The target is an alpha/beta fold hydrolase from Vibrio: MSVTVIISPGYGDSSPDHWQTWLNETLPNSVRVEQINWLSPQRDEWIEGVQRAVESVEGPIILVGHSCGSVAITQWAQRYADSRVLGAILVAPADVDDDYAMEEIKVQRPLMLAKLPFPTVVVCSDNDIHVSVERAHYFAECWGSKAVHVLNQAGHINADNGYGSWPQMLEWIEELAKAW

The starting design is a 94-residue minibinder: MSKHKKLTKDEIREIVRNIVREYLGKGNPELDKLAENLAESIIEGIEKPEEELEEVLEKVEEALDKYLSKGEEFAKAELRHLVRLAMKQKEEER

The predicted pose of the binder on its target:
């Protein structure tokens, strides 16, 4: 039974040039989460967007999020239990609880900061204006993540930060799949 | 408060350029010029007292008003965030 990767984009969706679009096009089995409103990551709506994608597939799942899409995965995991999930890769999880968070993403508050029921990897950047390295490590501690990868000057890890494709992501996905 | 790496002028220019390219488009000289003008407006604006934050935000948003798209709204949101962060860091330096 093959693994399906569920891709959860953040605020603003993922452009055609984005590594999440590349991932969706490159993987043999993947599904992209569809959100009703990419301008407003309403907590309950974005949880249900993740759930619709999870329900649309059979077999083992790996979740891959970016920004508010990473946050949605963690909040989804608190609401729904699904034993098919092998793990998640949480890229640049947006610090929606930060006093200085972008106003538009505060609707996703509060962060879910409890241990996740599956292994996770957190990936962040040392110059991301949406989440600091310190906060990313704190999240990983709360979630019980098995690794934190800090990228050098990768910004918010978008296409124009050099992440139009991301071969390393395939390796992280494979590692989570092997632990199954 | 000091969780984020302090932003240099060059970093602000690069972030603004990336926001415009991500949400409004690339390969367009008009948008590249817009990004340059926005970055300089932000760099000037963050030297102002924090009490003038809304004036700085209005100027930045006005520069985007001719774009009537979802991309415009995303770009405005990201630029507001950048300005708020940069002005706070400048205030802390005082």
């Amino acid at each position: 039974m093959s693994v399906t990767v569920i891709i959860s984009p953040g605020y603003g969706d993922s452009s055609p040039d984005h590594w999440q679009t590349w991932l969706n096009e490159t993987l043999p089995n993947s599904v992209r989460v569809e959100q009703i409103n990419w301008l407003s990551p309403q907590r309950d709506e974005w949880i249900e967007g993740v759930q619709r994608a999870v329900e649309s597939v059979e077999g083992p799942i790996i979740l891959v999020g970016h920004s508010c899409g990473s946050v949605a995965i963690t909040q989804w995991a608190q609401r729904y239990a699904d034993s098919r999930v092998l793990g998640a890769i949480l890229v640049a999880p947006a610090d929606v609880d930060d006093d200085y968070a972008m106003e538009e993403i505060k609707v996703q508050r509060p962060l879910m900061l409890a241990k996740l029921p599956f292994p996770t990897v957190v990936v962040c950047s040392d110059n991301d204006i949406h989440v600091s390295v310190e906060r990313a490590h704190y999240f990983a501690e709360c979630w019980g993540s098995k690794a934190v990868h800090v990228l050098n000057q990768a910004g918010h890890i978008n296409a124009d930060n050099g992440y139009g494709s991301w071969p390393q992501m395939l390796e992280w996905i494979e590692e989570l799949a092997k632990a199954w | 408060m000091s969780k984020h790496k302090k932003l240099t002028k060059d970093e602000i220019r690069e972030i603004v350029r990336n926001i415009v390219r991500e949400y409004l488009g690339k390969g367009n000289p008009e948008l590249d010029k817009l990004a340059e003008n926005l970055a300089e407006s932000i760099i000037e604006g963050i030297e102002k007292p924090e009490e003038e934050l809304e004036e700085v935000l209005e100027k930045v948003e006005e520069a985007l008003d001719k774009y009537l798209s979802k991309g415009e709204e995303f770009a405005k949101a990201e630029l507001r965030h950048l300005v708020r962060l940069a002005m706070k860091q400048k205030e802390e330096e005082r």

The site consists mostly of loops. Binder helix 4 lies against target Tyr11, Gly12, Leu39, Met102, Glu104, Ile129 and His130, while helix 1 meets target Asn158 and Asp160. All structures here are predicted, and every binding outcome is inferred from them rather than measured.

Each mutant is made from, and compared with, the best design so far, called the reference. Residues belong to the binder unless marked as the target's.

## Mutant 1

Would predicted binding be better or worse after mutating asparagine 18 to serine and lysine 70 to tyrosine?

Neither; it should be similar, so the reference stays. In helix 1, Ser18 rests against target Asp160 as asparagine does. In helix 4, Lys70 has no steady partner, and Tyr70 only grazes target Trp38 and Leu39.

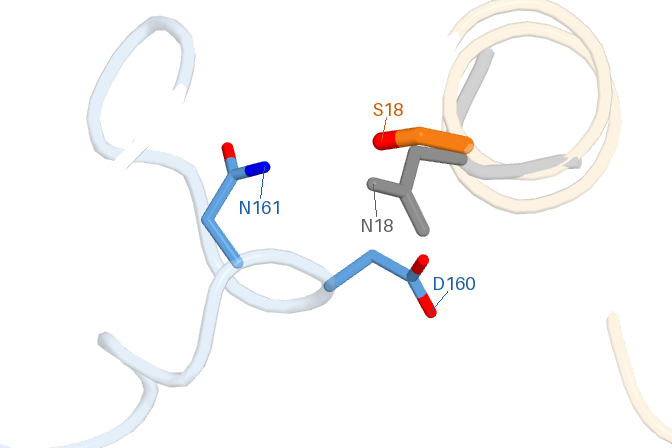
Asparagine 18 (gray) to serine (orange), with target Asp160 and Asn161 (blue). These views use one predicted model apiece and draw its polar contacts as dashes; some don't hold up in repeat predictions, and the text doesn't count them.

## Mutant 2

Is predicted binding better after mutating lysine 3 to tryptophan, phenylalanine 74 to histidine and alanine 77 to glutamine, or not?

It is predicted to be worse, and the mutant cannot be placed reliably. In the reference, Lys3 is peripheral, Phe74 nestles against target Tyr11, Gly12, Trp38 and Leu39, and Ala77 against target Tyr11, Met102 and Glu104. Added polarity or crowding may disturb this patch, but no mutation is tested alone.

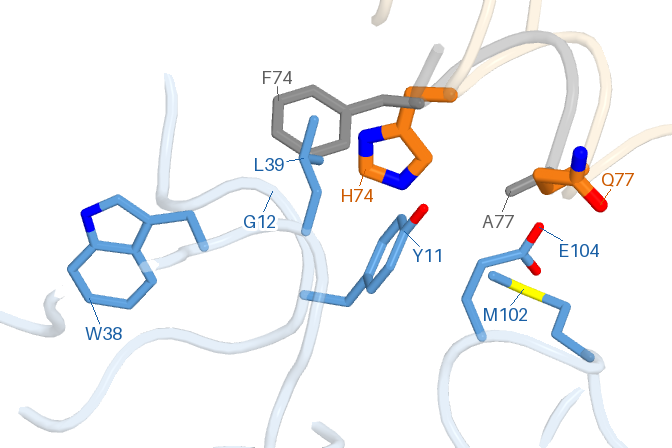
Phenylalanine 74 to histidine and alanine 77 to glutamine, with target Tyr11, Trp38, Leu39 and Glu104.

## Mutant 3

Does mutating methionine 1 to serine, asparagine 18 to serine and glutamate 62 to lysine gain or lose predicted affinity?

It gains predicted affinity, and this mutant becomes the reference. Ser1 brushes target Arg135, Ser18 keeps the contact with target Asp160, and position 62 stays off the interface. A repulsion between Glu22 and target Asp160 disappears, but it also does in mutant 1, so the contacts offer no clear explanation.

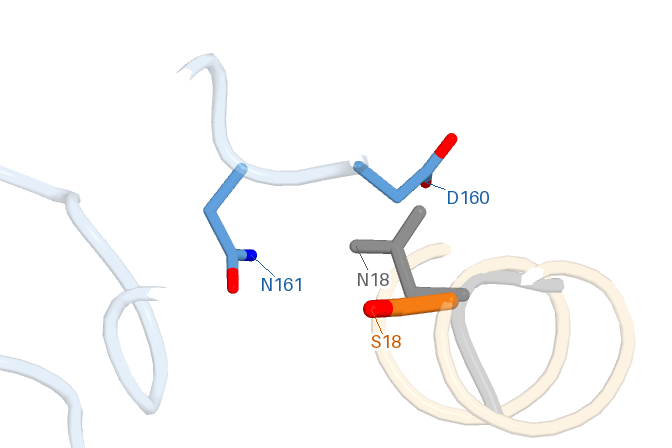
Asparagine 18 to serine, with target Asp160 and Asn161.

## Mutant 4

Is the histidine 4 to phenylalanine mutant predicted to be the better binder?

No, it is predicted comparable and is not kept. His4, in a loop, only skims target Ile129, whereas Phe4 lies along target Ile129 through Ser132. More contact does not automatically improve a design.

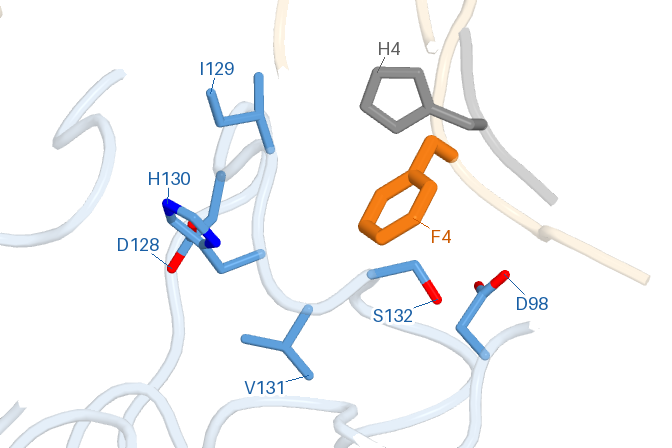
Histidine 4 to phenylalanine, with target Ile129, His130, Val131 and Ser132.

## Mutant 5

How should the glutamate 78 to alanine mutant rank in predicted binding?

Far below the reference. Glu78, in helix 4, hydrogen-bonds to target His130 and leans on target Met102. Alanine's methyl group cannot make that bond, and no reliable pose emerges, suggesting that the glutamate is an anchor.

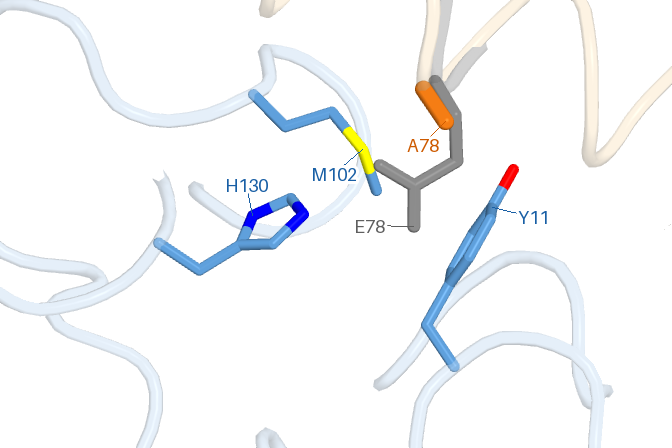
Glutamate 78 to alanine, with target Tyr11, Met102 and His130.

## Mutant 6

Would predicted binding be better or worse after mutating alanine 77 to serine?

Worse, apparently. Ala77 fits against target Tyr11 and Glu104, and serine adds hydrogen bonds to both. These may not repay the cost of stripping water from a hydroxyl in a snug space.

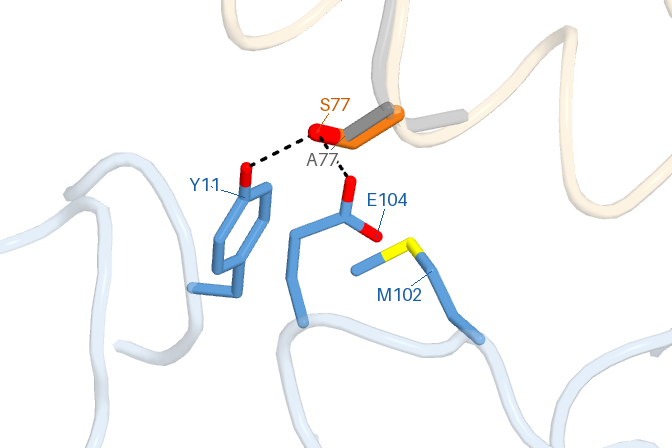
Alanine 77 to serine, with target Tyr11, Met102 and Glu104.

## Mutant 7

Is predicted binding better after mutating serine 1 to methionine and lysine 26 to serine, or not?

Not better; it is about unchanged, and the reference stays. Met1 loses a glancing contact with target Arg135. Loop residue 26 trades its salt bridge with target Asp17 for a hydrogen bond, which may be an adequate substitute.

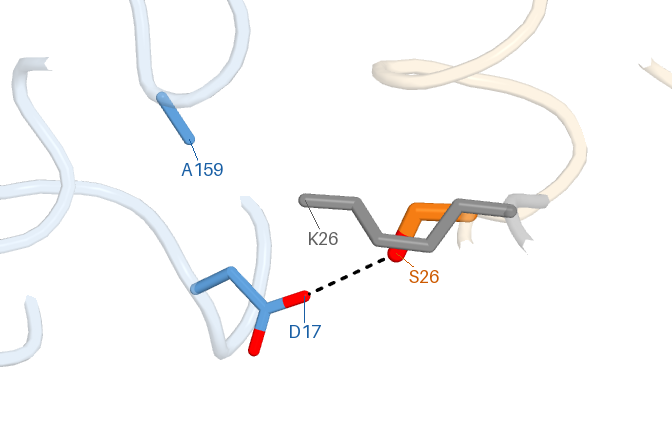
Lysine 26 to serine, with target Asp17 and Ala159.

## Mutant 8

Does mutating serine 18 to aspartate and arginine 84 to lysine gain or lose predicted affinity?

It loses predicted affinity. Asp18 hydrogen-bonds to target Asn161 but puts a negative charge where serine touches target Asp160, and Glu22 again sits close to that target acid. Repulsion is a plausible cause. Either residue at 84 scarcely reaches target Glu103, though an effect there cannot be excluded.

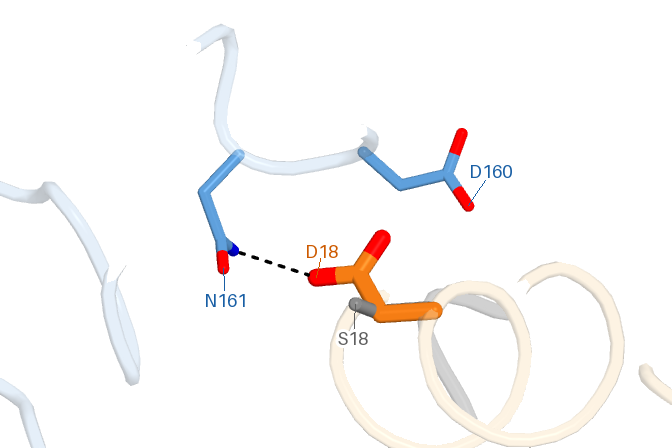
Serine 18 to aspartate, with target Asp160 and Asn161.

## Mutant 9

Is the phenylalanine 74 to isoleucine mutant predicted to be the better binder?

Yes, it is predicted better and becomes the reference. Ile74 gives up target Trp38 but still meets target Tyr11, Gly12 and Leu39. Meanwhile, Ser18 gains a hydrogen bond to target Asp160, and Glu22 one to the backbone of target Ala159. The smaller hydrophobic side chain may let both helices settle better.

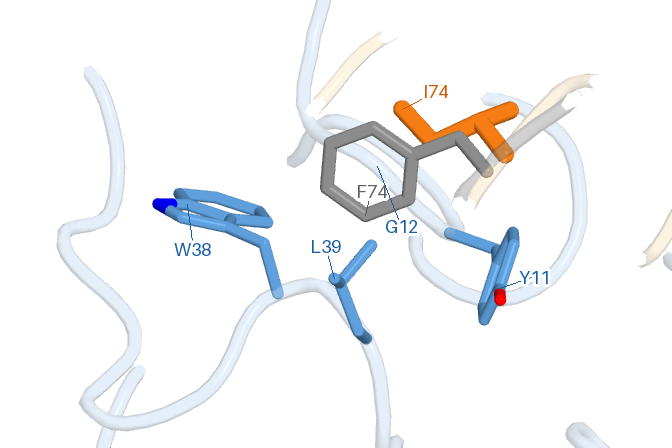
Phenylalanine 74 to isoleucine, with target Tyr11, Gly12, Trp38 and Leu39.

## Mutant 10

How should the mutant with leucine 7 to phenylalanine and glutamate 22 to proline rank in predicted binding?

Below the reference. Phe7, in a loop, makes fuller contact with target Ile129, but Pro22 loses glutamate's hydrogen bonds to the backbone of target Ala159 and Asp160. Ser18, Tyr23 and Lys70 also lose hydrogen bonds to the target. Proline, which tends to distort helices, is the likelier cause.

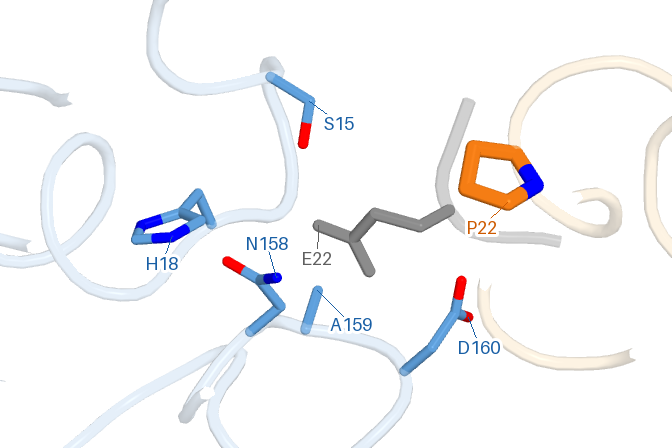
Glutamate 22 to proline, with target Asn158, Ala159 and Asp160.

## Mutant 11

Would predicted binding be better or worse after mutating glutamate 22 to glutamine and leucine 85 to histidine?

Worse, apparently. Gln22 avoids glutamate's repulsion with target Asp17 and hydrogen-bonds to target Ser15, but loses both bonds to the target backbone. In helix 4, His85 puts a more polar group against hydrophobic target Ile129. Either mutation could be responsible.

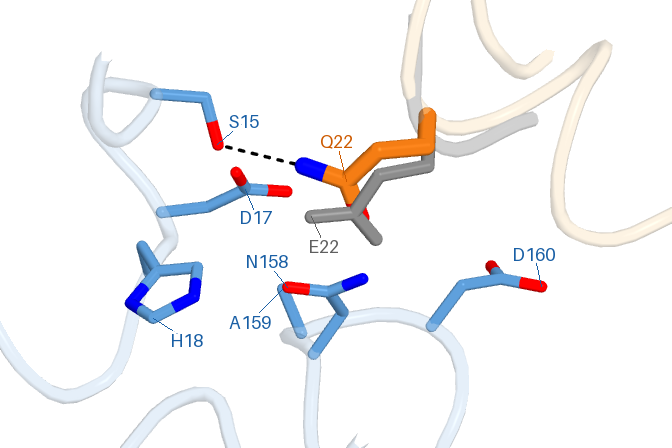
Glutamate 22 to glutamine, with target Ser15, Asp17, Ala159 and Asp160.

## Mutant 12

Is predicted binding better after mutating glutamate 22 to histidine, or not?

It is predicted to be far worse, with no dependable placement on the target. This single mutation suggests that a histidine ring cannot replace glutamate's fit against the backbone of target Ala159 and Asp160, even though it removes a negative charge near target Asp17.

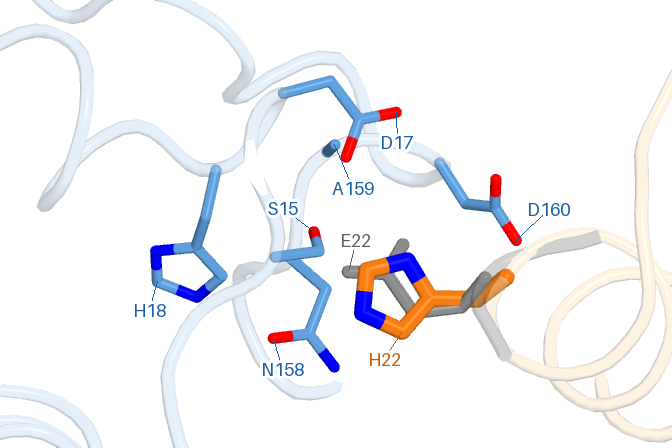
Glutamate 22 to histidine, with target Asp17, Asn158, Ala159 and Asp160.

## Mutant 13

Does mutating leucine 68 to lysine and lysine 70 to tyrosine gain or lose predicted affinity?

It brings a large predicted gain, and both mutations are kept. Loop residue 68 has no steady target contact either way. Tyr70, like Lys70 in this reference, hydrogen-bonds to the backbone of target Gly12 and rests on target Gly12 and Leu39, so the contacts leave the gain unexplained.

The ring may cover this patch better, or lysine may suit the loop. Tyr70 brings no evident gain in mutant 1, so any benefit probably depends on the surrounding sequence.

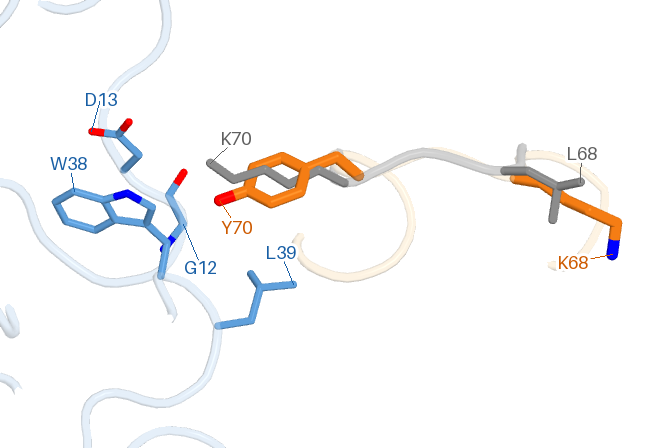
Leucine 68 to lysine and lysine 70 to tyrosine, with target Gly12, Asp13, Trp38 and Leu39.

## Mutant 14

Is the mutant with glutamate 72 to alanine and glutamate 73 to isoleucine predicted to be the better binder?

Yes, it is predicted better and becomes the reference. In helix 4, position 72 stays off the interface, while Ile73 replaces a charged side chain against target Leu39. A better hydrophobic match may help, as may removing two negative charges near an acidic site.

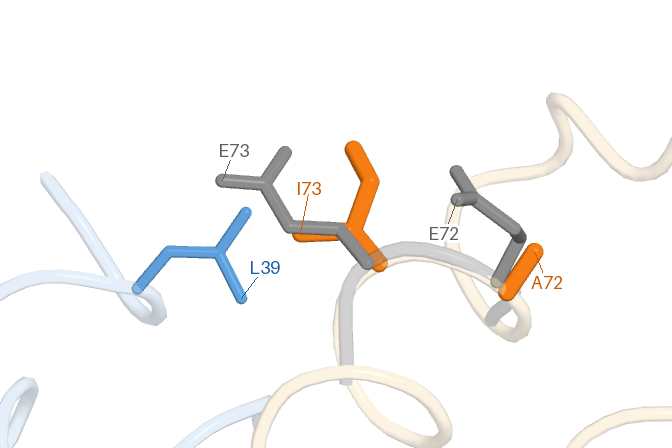
Glutamate 72 to alanine and glutamate 73 to isoleucine, with target Leu39.

## Mutant 15

How should the mutant with glutamate 22 to threonine and lysine 88 to phenylalanine rank in predicted binding?

Below the reference. The shorter Thr22 only grazes target Asp160 and loses both backbone hydrogen bonds, while Tyr23 loses its bond to target Asn158. In helix 4, Phe88 touches target Tyr100 as lysine does, making position 22 the likelier cause.

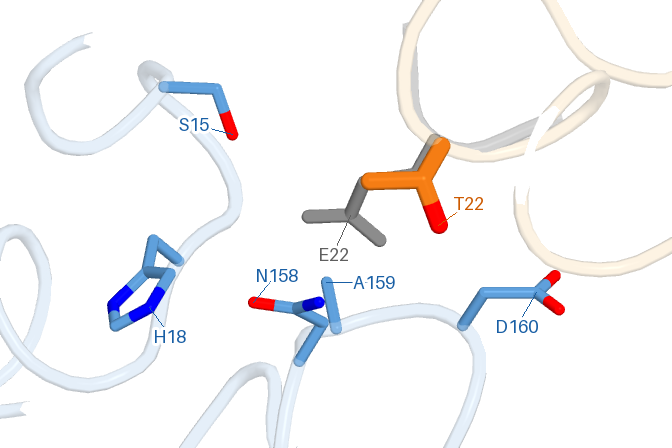
Glutamate 22 to threonine, with target Asn158, Ala159 and Asp160.

## What the target wants

Mutant 14 is the best design overall, predicted to bind far better than the start: SSKHKKLTKDEIREIVRSIVREYLGKGNPELDKLAENLAESIIEGIEKPEEELEEVLEKVEKALDKYKSYGAIIAKAELRHLVRLAMKQKEEER

It carries forward Ser1, Ser18, Lys62, Lys68, Tyr70, Ala72, Ile73 and Ile74.

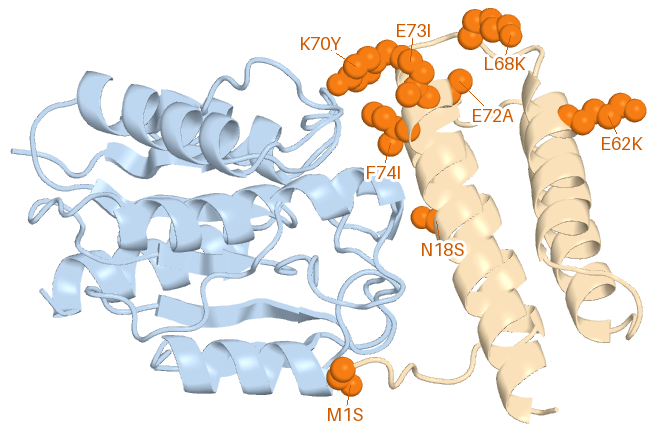
The final complex, with the target pale blue, the binder pale orange and side chains that differ from the start as orange spheres.

The predictions favor two glutamate anchors: Glu22 against the backbone of target Ala159 and Asp160, and Glu78 against target His130. They also favor a largely hydrophobic face over target Tyr11, Gly12 and Leu39, with isoleucine at 74 and a small, nonpolar alanine at 77. Tyr70 and Ile73 extend that face, though each improves the design only in a paired test.

The final model also retains salt bridges from Arg21, Lys26 and Arg80 to target Asp160, Asp17 and Glu104, respectively, and sets His81 and Leu85 against target Ile129. None of these binder positions is tested alone.

The predictions argue against replacing either anchor, adding polarity at 77 and, less certainly, placing histidine at 74 or an acid at 18. Extra contacts alone do not guarantee better predicted binding.